# Mutating a nanobody against a SpoIIAA-like protein

The target, a SpoIIAA-like protein from Mariprofundus: MSIELEFKSNGVIIWHSGVVTGEDLILANKDVYSYKYDEGLLFQLADLSDVEDFDVSSNDMATLAAMDKQFIKGIKQFGCTVAPTDVLFGASRQWSAQAQKDGFDSHVVRSMDEAIAWFKSKGITVTLENKLDE

The starting binder, a nanobody: QVQLQESGGGLVQAGDSLRLSCTTSGSISSFKRVGWFRQAPGEEREFGASISRIGSARYADSVKGRFTISRDNAKNTVYLQMNSLKAEDTAVYYCAAGNRPGGYYTSDYDYWGQGTQVTVSS

The predicted pose of the binder on its target:
Amino acid sequence: MSIELEFKSNGVIIWHSGVVTGEDLILANKDVYSYKYDEGLLFQLADLSDVEDFDVSSNDMATLAAMDKQFIKGIKQFGCTVAPTDVLFGASRQWSAQAQKDGFDSHVVRSMDEAIAWFKSKGITVTLENKLDE
Amino acid sequence: QVQLQESGGGLVQAGDSLRLSCTTSGSISSFKRVGWFRQAPGEEREFGASISRIGSARYADSVKGRFTISRDNAKNTVYLQMNSLKAEDTAVYYCAAGNRPGGYYTSDYDYWGQGTQVTVSS
């Protein structure tokens, strides 16, 4: 409801809106890592443009970090967060700095165009087509 | 049964401005996004701009900096302000509304208007 996943053959776009809770993030994260990506999970693109607030505890953040560490072993993945406001951008950069370890290269930008350009600079194509609408 | 009505199209000169309006028969706040697509003759319908119900706007690269999308919830209307128009902006402009996030794809939108012609002469 607050998080919707758009799966691609090589990654996932994670659309956030409204009030995003820790439980929302944990449930979405389980789905991100359980989906079968035909080309592998190479990118995660988080869009925060429509987020009104976060209701996420430090325990929730620790759970998310543990999940990420378990699934990001030994394979280079790229993460990018679109955070248009100064508040969202600052918070996202703190998360990115803490998550940048063990093969998860991450970045924070203010627009979707910047995110797509950043992935392209890493050799990763991100398309905005919804090919899985069934 | 949602209905969308575009207005404000017409014939203008290159460099001119034009404002399109899209009025919905229900509350525009019932949709996650309302947007504008355009279709030039012989082309596929392409994304122009969209706006979420909290005011977050997205633009195609080809119109960024020249077009501004806005909304007026009290009037159930979304506007597309088009400045510095070019001949390549000539197209039928369609208003669309939907409840999928993103708003870049025609498949993100369930309801479509009939379209309004914009012609930019050079």

The site spans strands and loops of the target and is rich in acidic residues. The strands carry Glu4, Glu6 and Asp47, along with Trp15 and Ser17. The loops supply the N-terminus, Asp50, Glu52 and the stretch from Leu128 to Leu132, while a helix adds Asp113.

All structures and binding outcomes here come from computer models, not measurements. Residues are numbered sequentially along each chain, without an antibody numbering scheme. The starting nanobody, which has no well-defined position on the target, is the first running best.

## Step 1: Ser56Lys

Ser56Lys, in the binder's CDR2, is predicted to be harmful. Neither version can be placed reliably, so contacts offer no explanation. Ser56 stays.

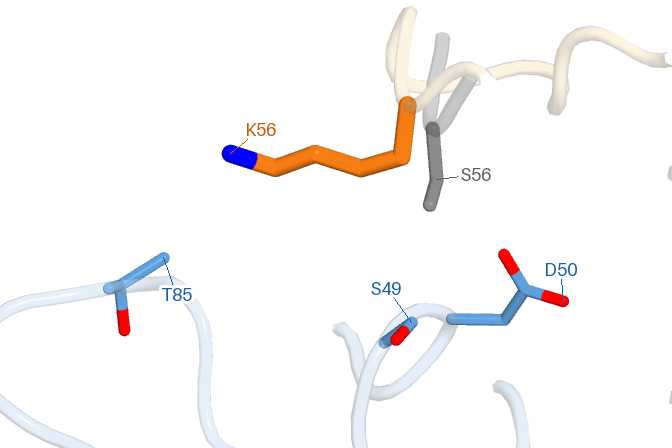
Ser56Lys is shown with the old side chain in gray, the new one in orange, and target Ser49, Asp50 and Thr85 in blue. The close-ups each come from a single predicted structure, whose polar contacts are dashed; the text follows the consensus of the predictions, so the two can differ.

## Step 2: Arg33Gly

With Arg33Gly in CDR1, computed binding goes down. Losing a positive charge may be costly against an acidic target, but there is no dependable pose to support the idea. Arg33 is retained.

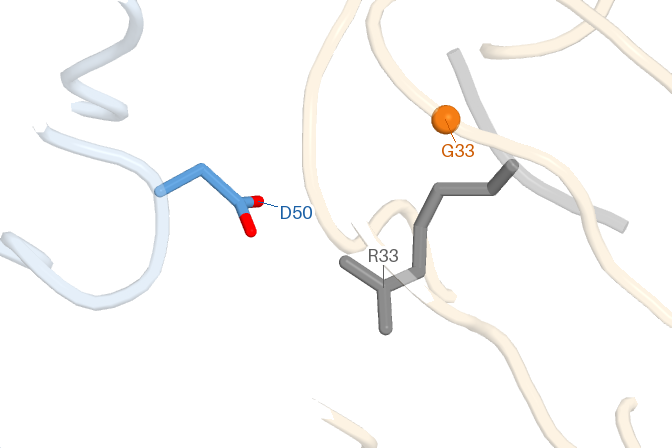
Arg33Gly is shown with target Asp50.

## Step 3: Arg58Asn and Gly102Ser

Arg58Asn in CDR2 and Gly102Ser in CDR3 are together predicted to be harmful. The binder's placement remains uncertain, and neither mutation can be singled out. Both are dropped.

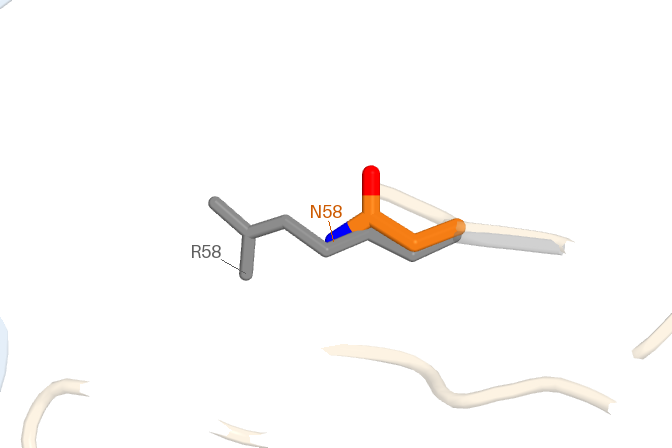
Arg58Asn is shown with the old binder laid onto the new pose and no target residue near enough to draw.

## Step 4: Gly102Arg

Gly102Arg in CDR3 sends computed binding sharply up. The binder now takes a defined position, in which Arg102 forms salt bridges with target Glu4 and Glu6, rests against Glu4 and Trp15, and makes a backbone hydrogen bond to Glu4.

Arginine probably suits this spot because its charged tip can engage neighboring carboxylates while its long side chain lies along an aromatic ring. Glycine offers neither feature. This design becomes the running best.

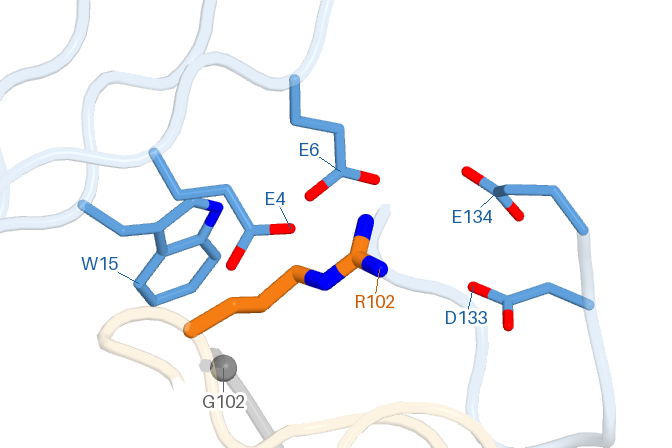
Gly102Arg is shown with target Glu4, Glu6 and Trp15.

## Step 5: Tyr105Ile

Tyr105Ile in CDR3 is predicted to be harmless, though it brings no gain. The tyrosine touches target Glu6 and Glu129, hydrogen-bonding to the former and to the backbone of the latter. Isoleucine simply lies against Glu129 and Asn130, suggesting that the tyrosine's bonds add little or are compensated. The running best keeps Tyr105.

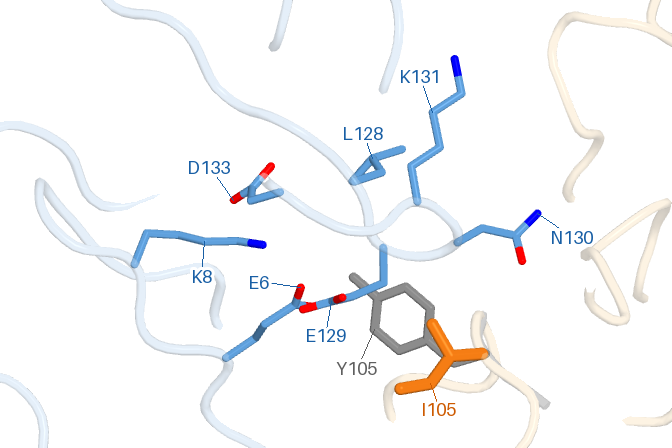
Tyr105Ile is shown with target Glu6, Glu129 and Asn130.

## Step 6: Lys32Gln and Arg102Leu

When Lys32Gln in CDR1 is paired with Arg102Leu in CDR3, computed binding goes far down. In the running best, Lys32 hydrogen-bonds to target Ser17 and the Met1 backbone, and Arg102 bridges target Glu4 and Glu6. The variant has two fewer positive charges and no clear pose. Each mutation's share is unknown, and neither is kept.

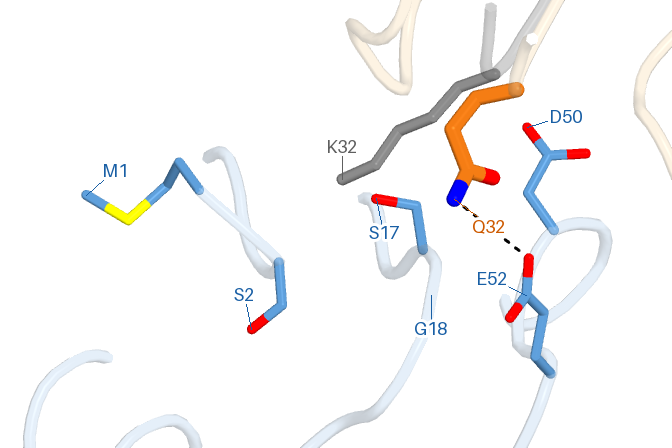
Lys32Gln is shown with target Met1, Ser17 and Gly18.

## Step 7: Ser52Tyr

Ser52Tyr in CDR2 is predicted to be helpful. Serine touches only target Asp50, whereas tyrosine also reaches Ser17 and Glu52 and hydrogen-bonds to the Gly18 backbone. Nearby, binder Ser56 gains a hydrogen bond to target Asp50, while binder Lys32 lets go of target Met1 and Ser17.

A ring that covers more surface and ends in a hydroxyl seems to outweigh that loss. Tyr52 joins Arg102 in the running best.

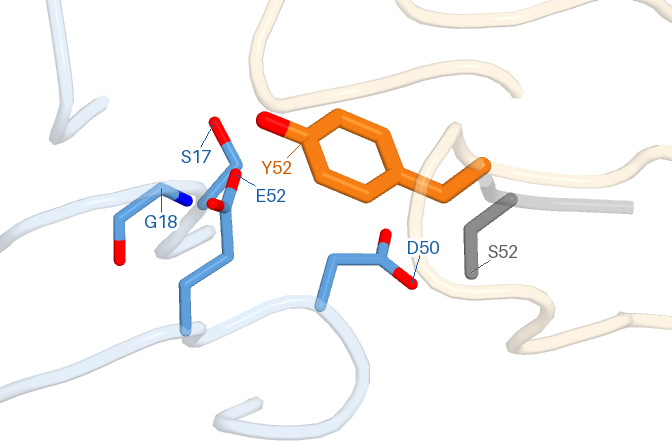
Ser52Tyr is shown with target Ser17, Gly18, Asp50 and Glu52.

## Step 8: Tyr105Ile

Repeated with Tyr52 in place, Tyr105Ile leaves computed binding about level. Isoleucine still touches target Glu129 but gives up the tyrosine's hydrogen bonds to Glu6 and the Glu129 backbone. The binder's Tyr104 takes over those bonds, which may be why the exchange costs so little. The running best is unchanged.

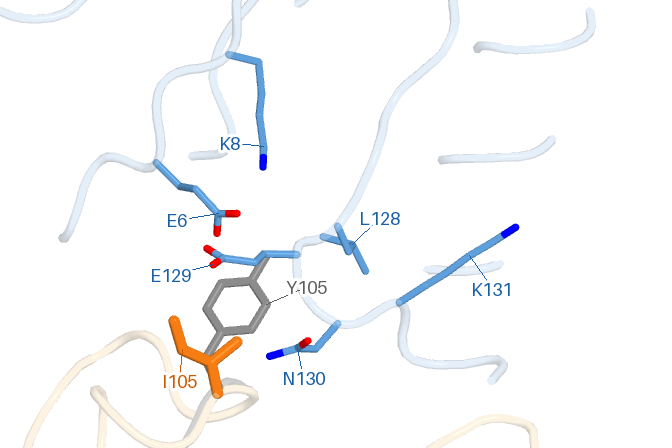
Tyr105Ile is shown with target Glu6, Leu128, Glu129 and Asn130.

## Step 9: Ile54Val

Ile54Val in CDR2 is predicted to be harmless but no improvement. The shorter side chain stays against target Glu52 and no longer reaches Asp50. That contact, between a hydrocarbon and an acidic residue, appears to be worth little. Ile54 remains.

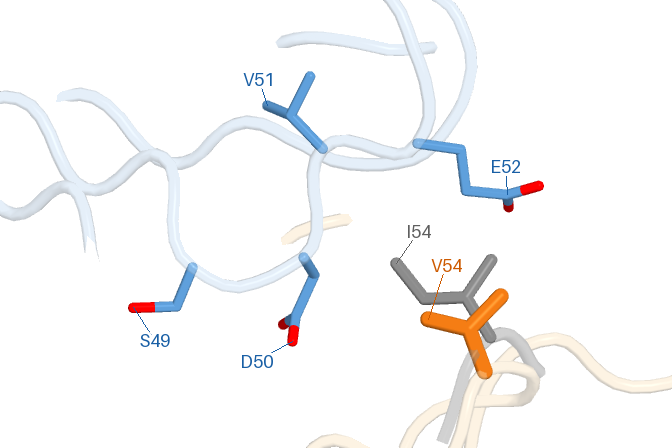
Ile54Val is shown with target Asp50 and Glu52.

## Step 10: Tyr52Leu and Pro101Ala

Tyr52Leu in CDR2 with Pro101Ala in CDR3 drives computed binding steeply down. Leucine retains only target Asp50 and has no hydroxyl to offer Gly18. Alanine keeps target Ser2 and Ile3 but loses the proline's contacts with Met1, Glu4 and Trp15.

Binder Arg53 also loses its salt bridge to target Glu52, and new contacts from binder Lys32 and Glu44 apparently fail to compensate. Either mutation could be responsible, and both are discarded.

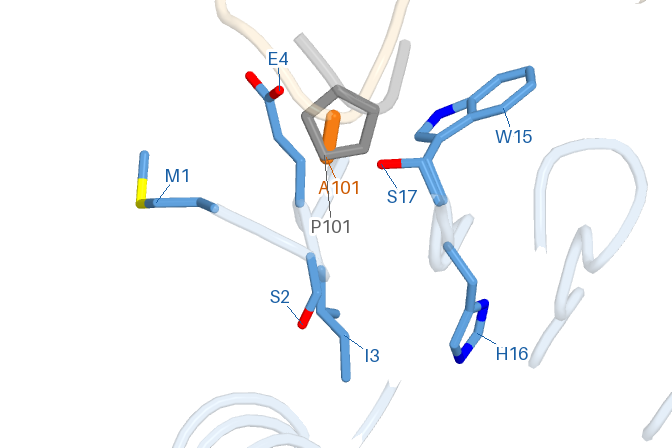
Pro101Ala is shown with target Met1 to Glu4 and Trp15 to Ser17.

## Step 11: Arg100Thr

Arg100Thr in CDR3 is predicted to be very harmful. Arginine forms a salt bridge with target Glu4, while threonine only grazes target Ser17. Binder Arg102 also loses its backbone bond to Glu4, and binder Tyr105 leaves target Asn130. Arg100 may therefore both pair a charge and help seat the loop, and it stays.

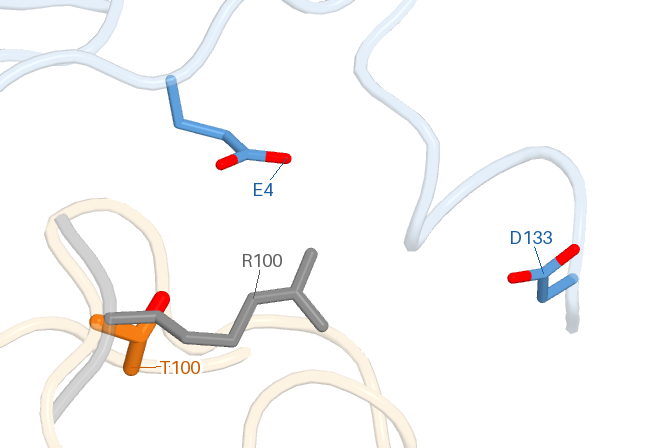
Arg100Thr is shown with target Glu4 and Asp133.

## Step 12: Arg58Gly

With Arg58Gly in CDR2, computed binding goes down by a wide margin. The arginine lies against target Trp15 and forms salt bridges with Asp47 and Asp50. Without this side chain the binder has no settled position, which suggests that it serves as an anchor. Arg58 is retained.

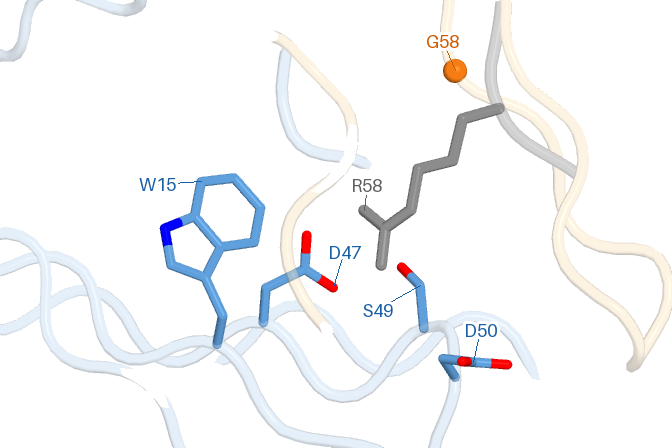
Arg58Gly is shown with target Trp15, Asp47 and Asp50.

## Step 13: Arg102Trp

Arg102Trp in CDR3 is predicted to be severely harmful, and the pose becomes uncertain. Tryptophan could in principle meet target Trp15, but it cannot replace the salt bridges to Glu4 and Glu6. Size alone seems insufficient here, and the running best keeps its arginine.

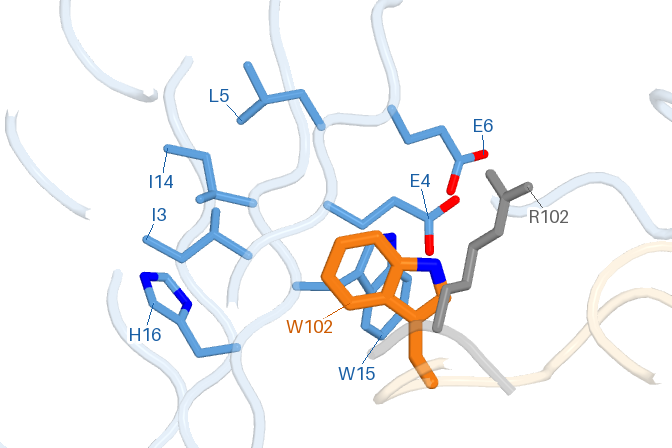
Arg102Trp is shown laid onto the earlier design's pose, with target Glu4, Glu6 and Trp15.

## Step 14: Arg58Tyr

Arg58Tyr in CDR2 takes computed binding far down and leaves no reliable placement. Tyrosine offers a ring and a hydroxyl but, like glycine, no charge for target Asp47 and Asp50. The lost salt bridges are the likely common cause, and the mutation is dropped.

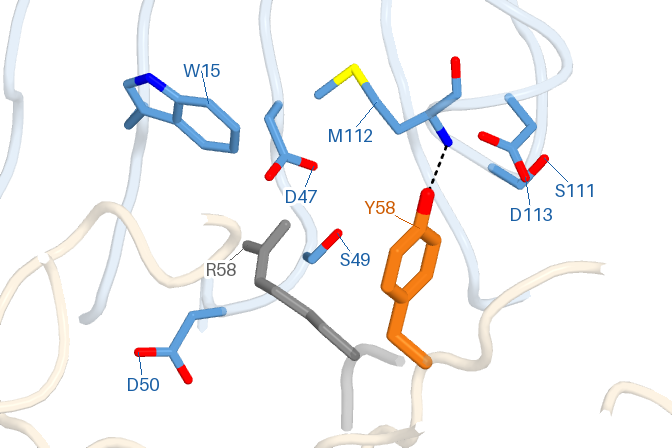
Arg58Tyr is shown with target Trp15, Asp47, Asp50 and Asp113.

## Step 15: Ile54Lys and Tyr105Ile

With Ile54Lys in CDR2 and Tyr105Ile in CDR3, computed binding goes up. Lys54 keeps the isoleucine's contact with target Glu52 but not Asp50, and Ile105 touches only target Glu129. Binder Tyr104 picks up the hydrogen bond to target Glu6, and binder Lys32 regains its bonds to target Met1 and Ser17.

Tyr105Ile alone is neutral in this background, so the gain probably depends on Lys54, by itself or in combination. Lysine forms no modelled salt bridge, but it may be drawn to the acidic surroundings. Both mutations enter the running best.

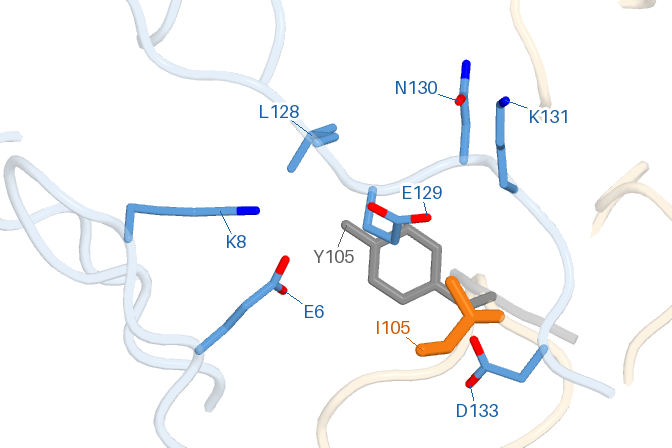
Tyr105Ile is shown with target Glu6, Glu129 and Asn130.

## Step 16: Pro101Ala

On its own, Pro101Ala in CDR3 is predicted to be harmful. Proline fits against target Met1 to Glu4 as well as Trp15 and His16, while alanine keeps only the latter pair. The proline ring probably fills this space and may also stiffen the loop between Arg100 and Arg102. Pro101 stays.

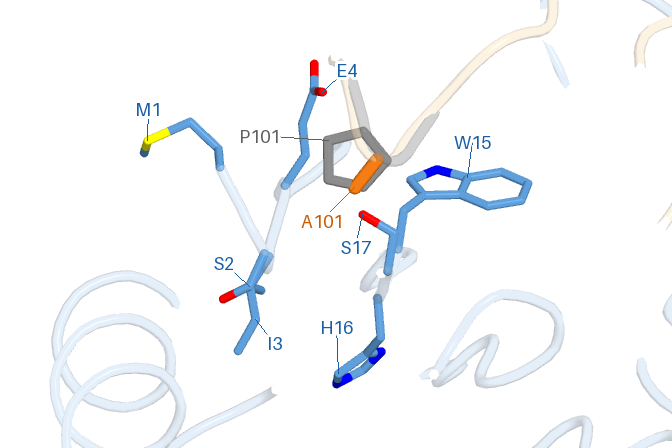
Pro101Ala is shown with target Met1 to Glu4, Trp15 and His16.

## Step 17: Ser56His and Pro101Arg

Ser56His in CDR2 and Pro101Arg in CDR3 together send computed binding sharply down. They replace the serine that hydrogen-bonds to target Asp50 and the closely fitted proline, and the binder can no longer be placed with confidence. The larger side chains may crowd the interface, though their effects cannot be separated. Neither is kept.

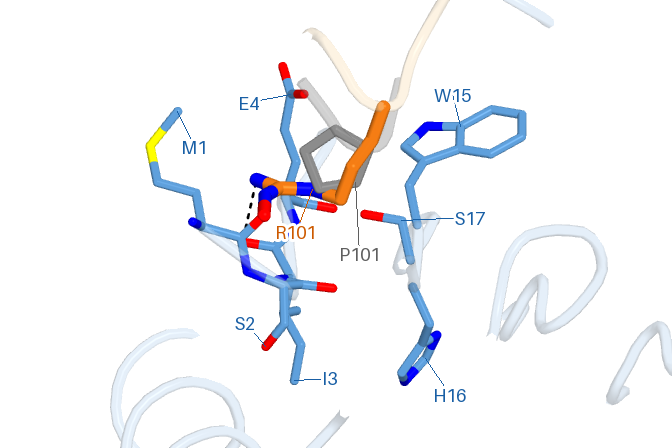
Pro101Arg is shown with target Met1 to Glu4 and Trp15 to Ser17.

## Ser52Tyr, Ile54Lys, Gly102Arg and Tyr105Ile together

The overall best design comes from step 15: QVQLQESGGGLVQAGDSLRLSCTTSGSISSFKRVGWFRQAPGEEREFGASIYRKGSARYADSVKGRFTISRDNAKNTVYLQMNSLKAEDTAVYYCAAGNRPRGYITSDYDYWGQGTQVTVSS

Its computed binding is far above that of the starting nanobody, and its interface is predicted with confidence.

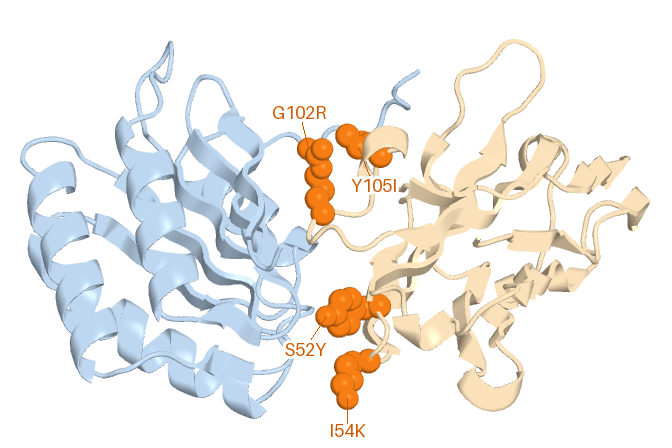
The whole complex is shown with the target in pale blue, the binder in pale orange, and the side chains that differ from the start as orange spheres.

## What this target wants from a binder

The predictions favor arginine at binder positions 58, 100 and 102. Arg58 pairs with target Asp47 and Asp50, Arg100 with Glu4, and Arg102 with Glu4 and Glu6. Arg58 and Arg102 also lie against target Trp15.

Around these anchors, the predictions favor a close fit, with proline at binder position 101 against the target's N-terminal segment and tyrosine at 52 reaching the target's Gly18 backbone. Binder position 54 accepts isoleucine or valine and seems to prefer lysine. Position 105 takes tyrosine or isoleucine, perhaps because Tyr104 can supply the hydrogen bonds.

The changes to avoid are uncharged replacements for the anchoring arginines, whether small or aromatic, and trimming Pro101 to alanine. Extra positive charge is not enough in itself, since both Ser56Lys and the pair containing Pro101Arg are predicted to be harmful. The models favor charge where it can approach a target carboxylate while preserving the fit around it.